Biochemist: The target is a DUF2255 family protein from a Chloroflexota bacterium: MARETTLQRLRSSREVNITVKGRRSGRDISLPVWFVLDEGRSSLWLLPIRGSRSPWFRNLEADPQVRLEVGGESLSARASVQRDPAVVQDIVERFKARYTAREFERYYSGVDVAIEVPLSHGG

The starting antibody Fv, numbered sequentially along each chain: VH: EVQLVESGGGLVQPGGSLRLSCAASGFNLEYYEIHWVRQAPGKGLEWVAYIFPQAGKTSYADSVKGRFTISADTSKNTAYLQMNSLRAEDTAVYYCARAPGKGGAEGGFALGYWGQGTLVTVSS VL: DIQMTQSPSSLSASVGDRVTITCRASQSIGNYLAWYQQKPGKAPKLLIYSASSLYSGVPSRFSGSRSGTDFTLTISSLQPEDFATYYCQQSSSSDTYTFGQGTKVEIK

Computed backbone of the complex, before any changes:
């Protein structure tokens, strides 16, 4: 379950730090990423920078446990992978709306998956 | 604290080669654009090249294309500028700088962090 | 290639003066323009990004504005530490980054 402080920090931040387990090493791999909040679903969306070829996505595929950190707040969740092209296209358009098409296209290529990270406890 | 430290500058003859290093600390270089910008004595700033290691992207100014190669060793958190076929007009202080990479919260594509520079002198 | 033309090349001013520096792009660059300050022997420092956004830690006497392809850096009340050379830079092309030639602000 995401704390209200964590949600406030996500709303005011352009990036979140994620940590995934390295699939070969077992070590934590941490990096800053862009995200889009989906408050209606109590989740956030991630897009791997090179789609399913991105190293951190391949790590997440092997172990979907992800930790999010923003402004001193932390949350762990089990991510889900979305491969439906219609869903992926929708999330890409949300990223372009938040980060502009130019900034998105500067960094992203071959985006064929989207990652949903729940921000609320299932219970 | 974010820091960039250039090294490898020096005196070199025309036609020679030199490799500059940009050692990064306080952040993982893989996830940010690293730029080289040079300034000839008494002159203005001239952008040279950038690398964005996570995306495998590089770009070069026309004045250095074919002669300079930017690279990164993410295991050493260091970027490099290999300079070949050096000319007198390449004489400058070379700065490395970081732009926001993917997820830059401020600064857009602007260069928010700079090293102190390393001098390259190309002279007979 | 996008050319950035700064004016003036230099100016003399006194502490307390309002200083205006202009940069013109040879084609539309949207808001992808930054302003930098550089003192002799030092690396440049970012002042303004995205044409008008103040970078963290930069005093509020600095401001930037855009009208079409004309961009302006304004220092509302010049301080002793503001005597420096100022550069604009465009970042609208993913292939190149172009600096203006600089404007030196000197003590009158």
């Amino acid at each position: 379950m995401a704390r209200e402080t964590t949600l406030q920090r996500l709303r005011s931040s352009r990036e979140v730090n994620i940590t995934v387990k390295g699939r070969r090493s077992g070590r934590d791999i941490s990096l800053p990423v862009w995200f889009v909040l989906d408050e209606g679903r109590s989740s956030l969306w991630l897009l791997p920078i090179r789609g399913s070829r991105s190293p951190w996505f391949r790590n997440l595929e092997a172990d979907p446990q992800v930790r999010l950190e923003v402004g001193g707040e932390s949350l762990s969740a089990r991510a889900s992978v979305q491969r439906d092209p219609a869903v992926v296209q929708d999330i890409v358009e949300r990223f372009k709306a938040r980060y502009t098409a130019r900034e998105f296209e500067r960094y992203y290529s071959g985006v064929d998956v989207a990652i949903e990270v729940p921000l609320s406890h299932g219970g | 604290e974010v820091q960039l430290v250039e090294s490898g500058g020096g005196l070199v003859q025309p036609g020679g080669s030199l490799r500059l290093s940009c050692a990064a600390s306080g952040f993982n270089l893989e996830y940010y654009e690293i730029h080289w910008v040079r300034q000839a004595p008494g002159k203005g700033l001239e952008w040279v090249a950038y690398i964005f290691p996570q995306a495998g992207k590089t770009s070069y100014a026309d004045s250095v294309k074919g002669r300079f190669t930017i690279s990164a060793d993410t295991s050493k958190n260091t970027a490099y500028l290999q300079m070949n076929s050096l000319r007198a007009e390449d004489t400058a202080v070379y700065y490395c700088a970081r732009a926001p990479g993917k997820g830059g919260a401020e600064g857009g594509f602007a260069l928010g962090y700079w090293g102190q520079g390393t001098l390259v002198t190309v002279s007979s | 290639d996008i050319q950035m033309t700064q004016s003036p090349s230099s100016l003399s001013a006194s502490v307390g003066d309002r200083v205006t520096i202009t940069c013109r792009a040879s084609q539309s660059i949207g808001n992808y323009l930054a302003w930098y300050q550089q003192k002799p022997g030092k690396a440049p420092k970012l002042l303004i990004y995205s044409a008008s956004s103040l970078y963290s830690g930069v005093p509020s006497r600095f401001s930037g504005s855009r009208s079409g392809t004309d961009f302006t850096l304004t220092i509302s009340s010049l301080q002793p530490e503001d005597f420096a050379t100022y550069y604009c830079q465009q970042s609208s092309s993913s292939d190149t980054y172009t600096f203006g030639q600089g404007t030196k602000v000197e003590i009158k």

Structural biologist: Every structure and binding outcome here is a computed prediction, with nothing measured in an assay.

Biochemist: Tighter or looser binding after heavy-chain E106T?

Structural biologist: Predicted tighter, so it becomes the current lead. In CDR-H3, the glutamate makes no lasting contact, whereas threonine brushes target loop residues R14 and E15. Heavy-chain A105 also settles against target Y99. Removing a negative charge near E15 may help.

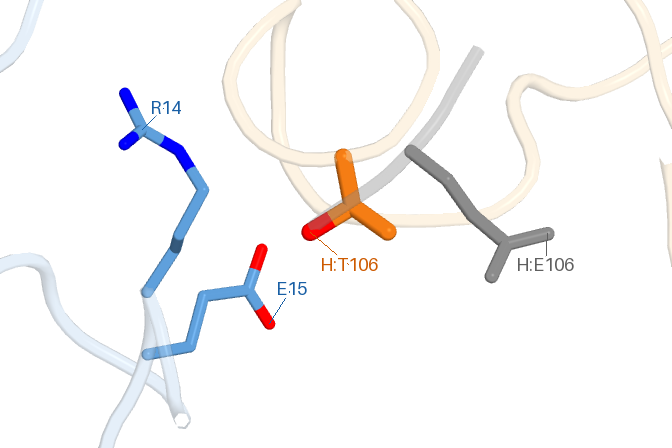
Heavy-chain E106T beside target R14 and E15, with the old side chain gray, the new one orange and target residues blue. In every panel, a dashed line is a polar contact in that particular model; the text counts only contacts that most of the models share.

Biochemist: After heavy-chain G101N, does the antibody bind more or less avidly?

Structural biologist: Less avidly, by prediction. This CDR-H3 glycine grazes target E15, while asparagine finds no stable partner. Light-chain S93 gains a backbone hydrogen bond to target R102, but light-chain Y32 loses its bond to target E103, and heavy-chain A105 leaves target Y99. The loop may need glycine's flexibility.

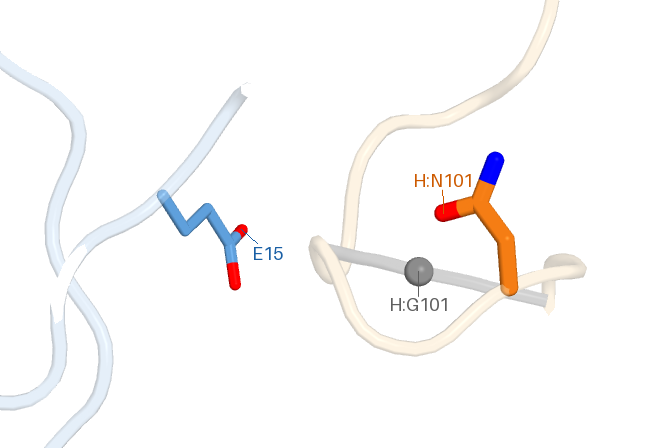
Heavy-chain G101N with target E15.

Biochemist: How does heavy-chain Y32I rank against the current lead?

Structural biologist: The lead is predicted to bind far more strongly. The CDR-H1 tyrosine only skims target P32, and isoleucine loses even that. Heavy-chain K102 and A105 also lose contacts with target E15 and Y99, respectively, so the ring may brace CDR-H3.

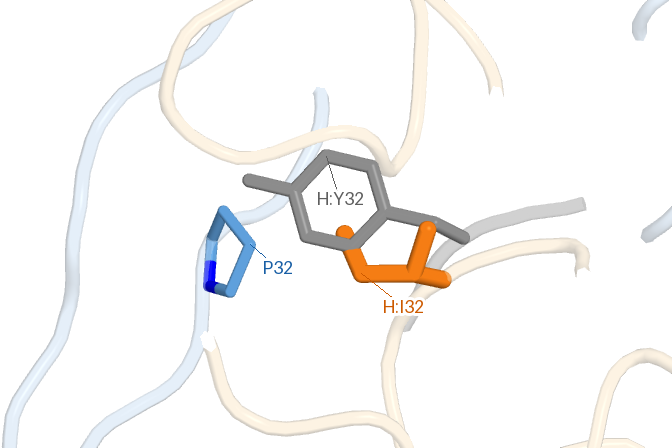
Heavy-chain Y32I with target P32.

Biochemist: Does heavy-chain A105W make the antibody stick better?

Structural biologist: No, modelled binding worsens. This CDR-H3 alanine rests against target R14 and Y99, and its backbone hydrogen-bonds to R14. Tryptophan trades all that for a glancing contact with target E15, which heavy-chain K102 stops packing against. The ring is probably too bulky.

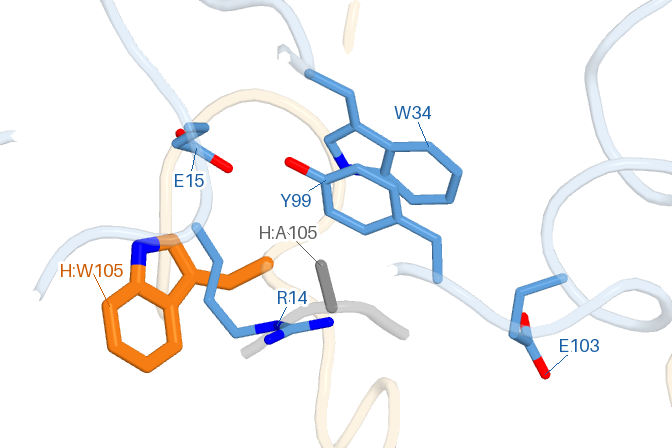
Heavy-chain A105W with target R14, E15, W34, Y99 and E103.

Biochemist: And heavy-chain A105L, tighter or looser?

Structural biologist: Predicted looser. Leucine gives up alanine's contacts and forms no lasting replacement, while heavy-chain K102 loses its packing and backbone hydrogen bond with target E15. Even moderate bulk seems to unsettle the loop.

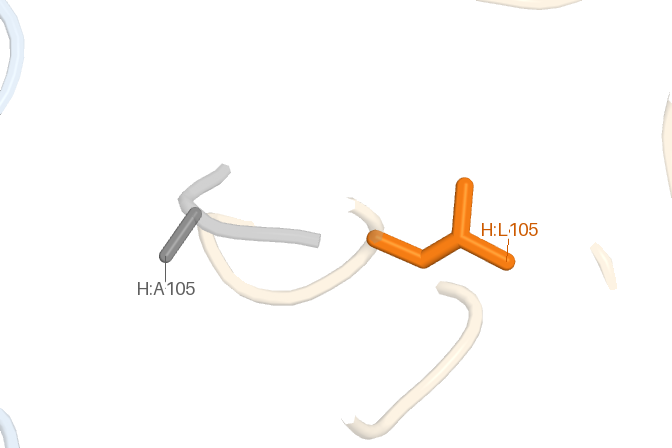
Heavy-chain A105L, with the old binder overlaid on the new pose and no target residue near enough to draw.

Biochemist: Is binding more or less avid with light-chain Y97G?

Structural biologist: Far less avid, the prediction says. The CDR-L3 tyrosine lies against and hydrogen-bonds to R106 on a target helix. Glycine offers neither ring nor hydroxyl, and the complex can no longer be placed reliably, suggesting that tyrosine is an anchor.

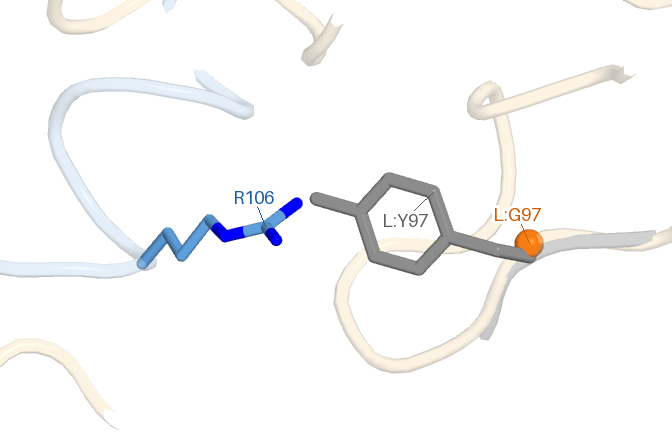
Light-chain Y97G overlaid on the earlier pose, with target R106.

Biochemist: Which binds more strongly, heavy-chain Y31F or the current lead?

Structural biologist: The lead, as modelled. Either ring at this CDR-H1 position sits against target strand residues L31 and P32. Heavy-chain A105 loses touch with target Y99, but the contacts don't show why the hydroxyl matters.

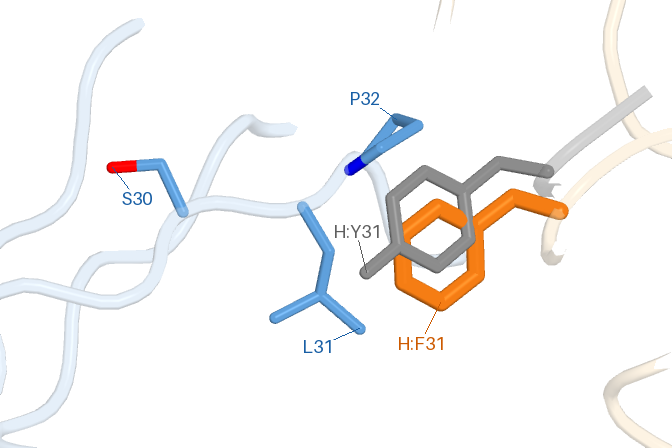
Heavy-chain Y31F with target S30, L31 and P32.

Biochemist: Does heavy-chain E33L improve the hold on the target?

Structural biologist: No, predicted binding is far worse. The CDR-H1 glutamate forms a salt bridge with target R106, and both hydrogen-bonds to and leans on target Y107. Leucine yields no dependable pose, probably because it strips those residues of a polar partner.

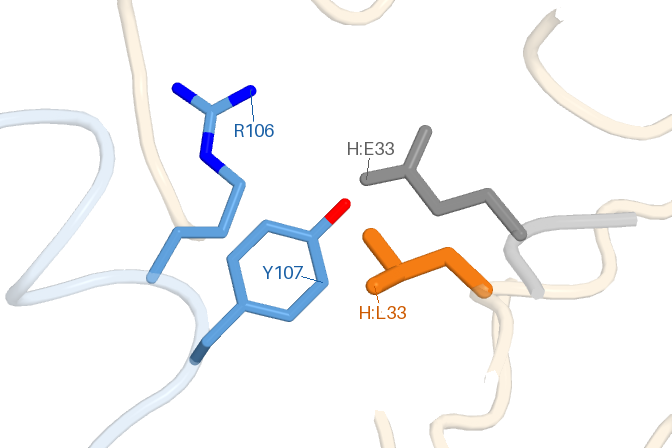
Heavy-chain E33L with target R106 and Y107.

Biochemist: Tighter or looser with light-chain S92G?

Structural biologist: Computed to be tighter, and it joins heavy-chain E106T in the current lead. The CDR-L3 backbone hydrogen bond to target R102 survives, and light-chain S93 adds another. Glycine may let the loop fit better, though that added bond also appears with heavy-chain G101N, so it cannot be the whole explanation.

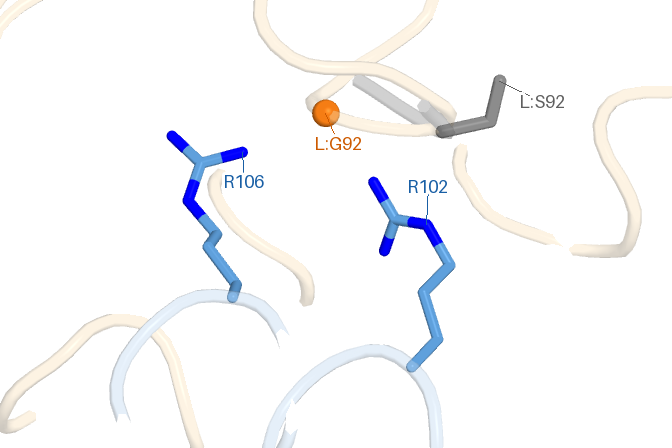
Light-chain S92G with target R102 and R106, the old binder overlaid on the new pose.

Biochemist: More or less avid after heavy-chain F109D?

Structural biologist: Far less avid, by prediction. The CDR-H3 phenylalanine nestles against target helix residues R102, E103, R106 and Y107. With aspartate, the pose becomes uncertain. Despite the nearby arginines, this spot seems to need a broad nonpolar surface more than a negative charge.

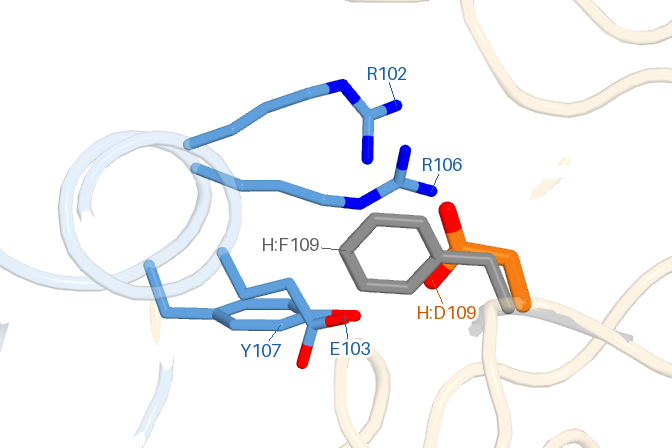
Heavy-chain F109D overlaid on the earlier pose, with target R102, E103, R106 and Y107.

Biochemist: Now that the lead carries light-chain S92G, how does heavy-chain A105L rank?

Structural biologist: The lead is still predicted stronger. Here alanine only brushes target R14, Y99 and E103, while leucine packs against target W34 and Y107 instead. Those contacts bring no net gain, perhaps because accommodating a larger residue displaces the loop.

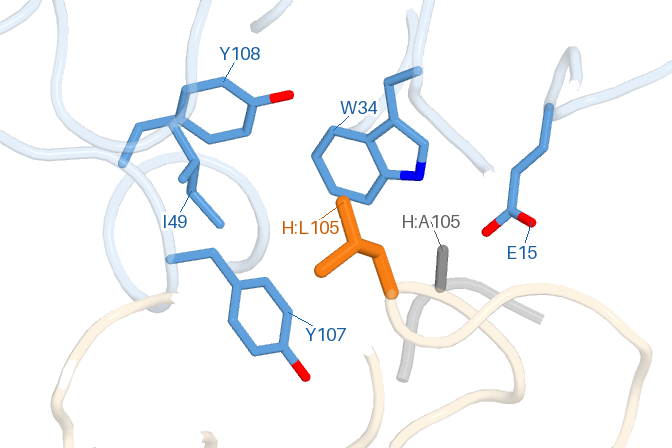
Heavy-chain A105L with target E15, W34, I49, Y107 and Y108, the old binder overlaid on the new pose.

Biochemist: Does the mutation heavy-chain K102H make it stick better?

Structural biologist: No, predicted binding stays roughly level, so the lead keeps lysine. That CDR-H3 residue lightly touches target E15, P32, V33 and W34. Histidine packs against P32 and makes a backbone hydrogen bond to E15, without evident benefit.

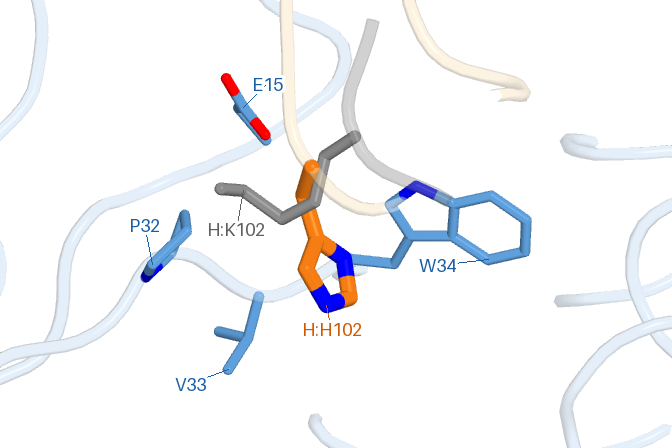
Heavy-chain K102H with target E15, P32, V33 and W34.

Biochemist: Tighter or looser after heavy-chain K102L?

Structural biologist: Predicted tighter, and the current lead takes it on. Leucine makes the same contacts as histidine and also packs against target E15. Heavy-chain Y32 now rests on target P32, and heavy-chain T106 hydrogen-bonds to target E15, although heavy-chain F109 and light-chain S93 lose contacts with target R102. Nonpolar fit seems more useful here than lysine's charge.

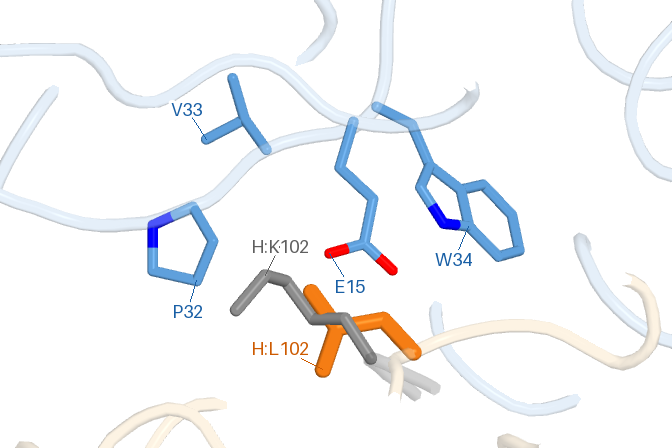
Heavy-chain K102L with target E15, P32, V33 and W34.

Biochemist: Does heavy-chain G103I bind more or less avidly?

Structural biologist: Far less avidly, as modelled. The CDR-H3 glycine skims target E15, W34 and E103. Isoleucine packs against target W34 and Y107 and forms a backbone hydrogen bond to W34, while heavy-chain L102 reaches target V33 and light-chain S93 regains target R102. But heavy-chain G104 loses its backbone bond to target E103, and heavy-chain T106 lets go of target R14 and E15. A side chain here probably reshapes the loop.

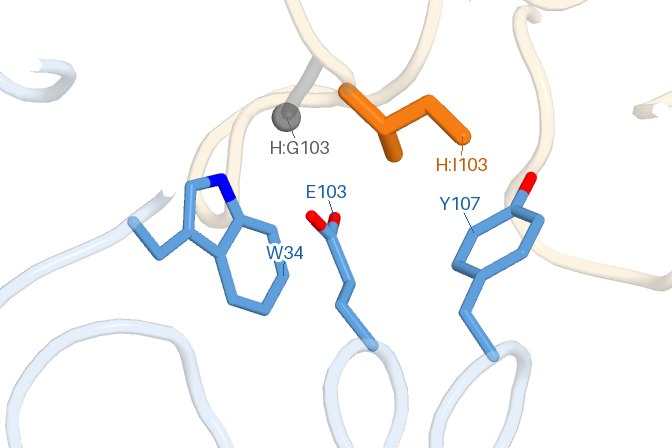
Heavy-chain G103I with target W34, E103 and Y107.

Biochemist: Where does heavy-chain G56L rank against the current lead?

Structural biologist: The variant is predicted stronger and becomes the lead. In CDR-H2, glycine scarcely reaches target loop residue R50, whereas leucine lies against it, plausibly using the nonpolar stretch of the arginine's side chain. Contacts elsewhere hold.

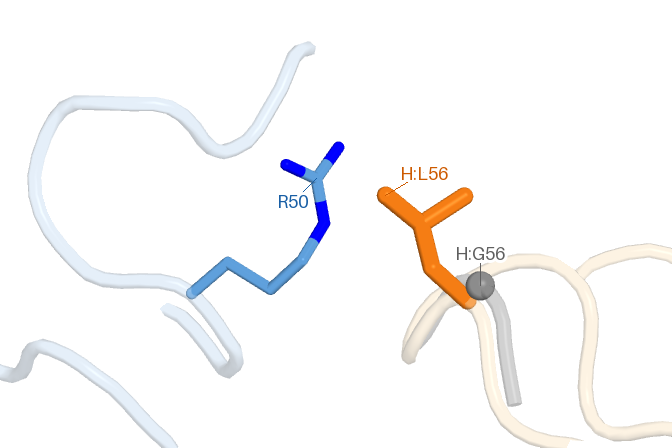
Heavy-chain G56L with target R50.

Biochemist: Does heavy-chain G103Y help it stick?

Structural biologist: No, computed binding worsens. Tyrosine replaces glycine's light touches with packing against target W34, I49 and Y107. As with isoleucine, heavy-chain G104 loses its bond to target E103. Heavy-chain Y32 also leaves target P32, and heavy-chain A105 leaves target R14. Again, new packing seems to cost the loop its fit.

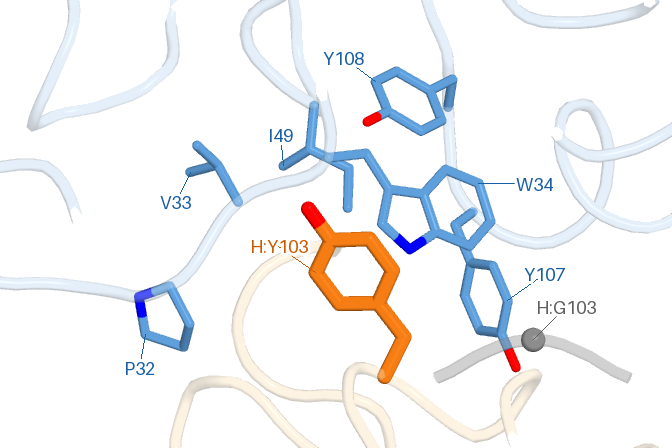
Heavy-chain G103Y with target P32, V33, W34, I49, Y107 and Y108, the old binder overlaid on the new pose.

Biochemist: Which design comes out best after these steps?

Structural biologist: The one carrying heavy-chain G56L, K102L and E106T with light-chain S92G. It is predicted to bind far better than the starting antibody, in a confidently modelled pose.

Its sequence is: VH: EVQLVESGGGLVQPGGSLRLSCAASGFNLEYYEIHWVRQAPGKGLEWVAYIFPQALKTSYADSVKGRFTISADTSKNTAYLQMNSLRAEDTAVYYCARAPGLGGATGGFALGYWGQGTLVTVSS VL: DIQMTQSPSSLSASVGDRVTITCRASQSIGNYLAWYQQKPGKAPKLLIYSASSLYSGVPSRFSGSRSGTDFTLTISSLQPEDFATYYCQQSGSSDTYTFGQGTKVEIK

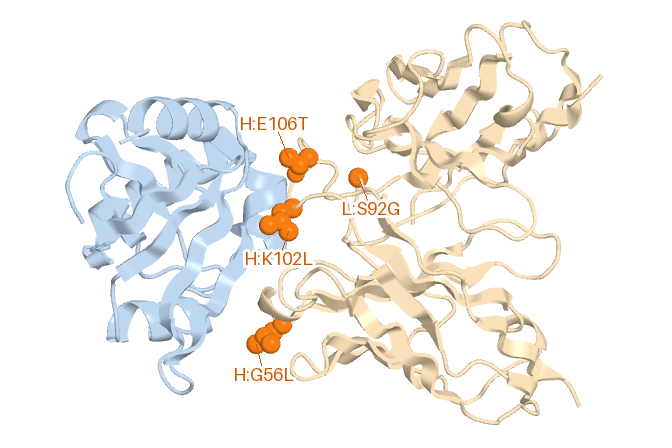
The whole final complex, with the target pale blue, the binder pale orange and side chains that differ from the start as orange spheres.

Biochemist: So what does this target want from a binder?

Structural biologist: Above all, the predictions favor a firm hold on the target helix bearing R106 and Y107: an acid at heavy-chain 33, an aromatic ring at heavy-chain 109 and tyrosine at light-chain 97. In the final model, light-chain D95 adds a salt bridge to target R106, and heavy-chain F52 lies against target I49 and Y107, though neither is probed by mutation.

Around that core, they favor tyrosines at heavy-chain 31 and 32 facing target L31 and P32, leucine at heavy-chain 102 against target E15 and P32, and leucine at heavy-chain 56 against target R50. Threonine is preferred to glutamate at heavy-chain 106, beside target R14 and E15, and glycine to serine at light-chain 92.

They disfavor removing the anchors or enlarging heavy-chain G101, G103 and A105. Keep those small, because even where added bulk reaches target W34 and Y107, predicted binding falls.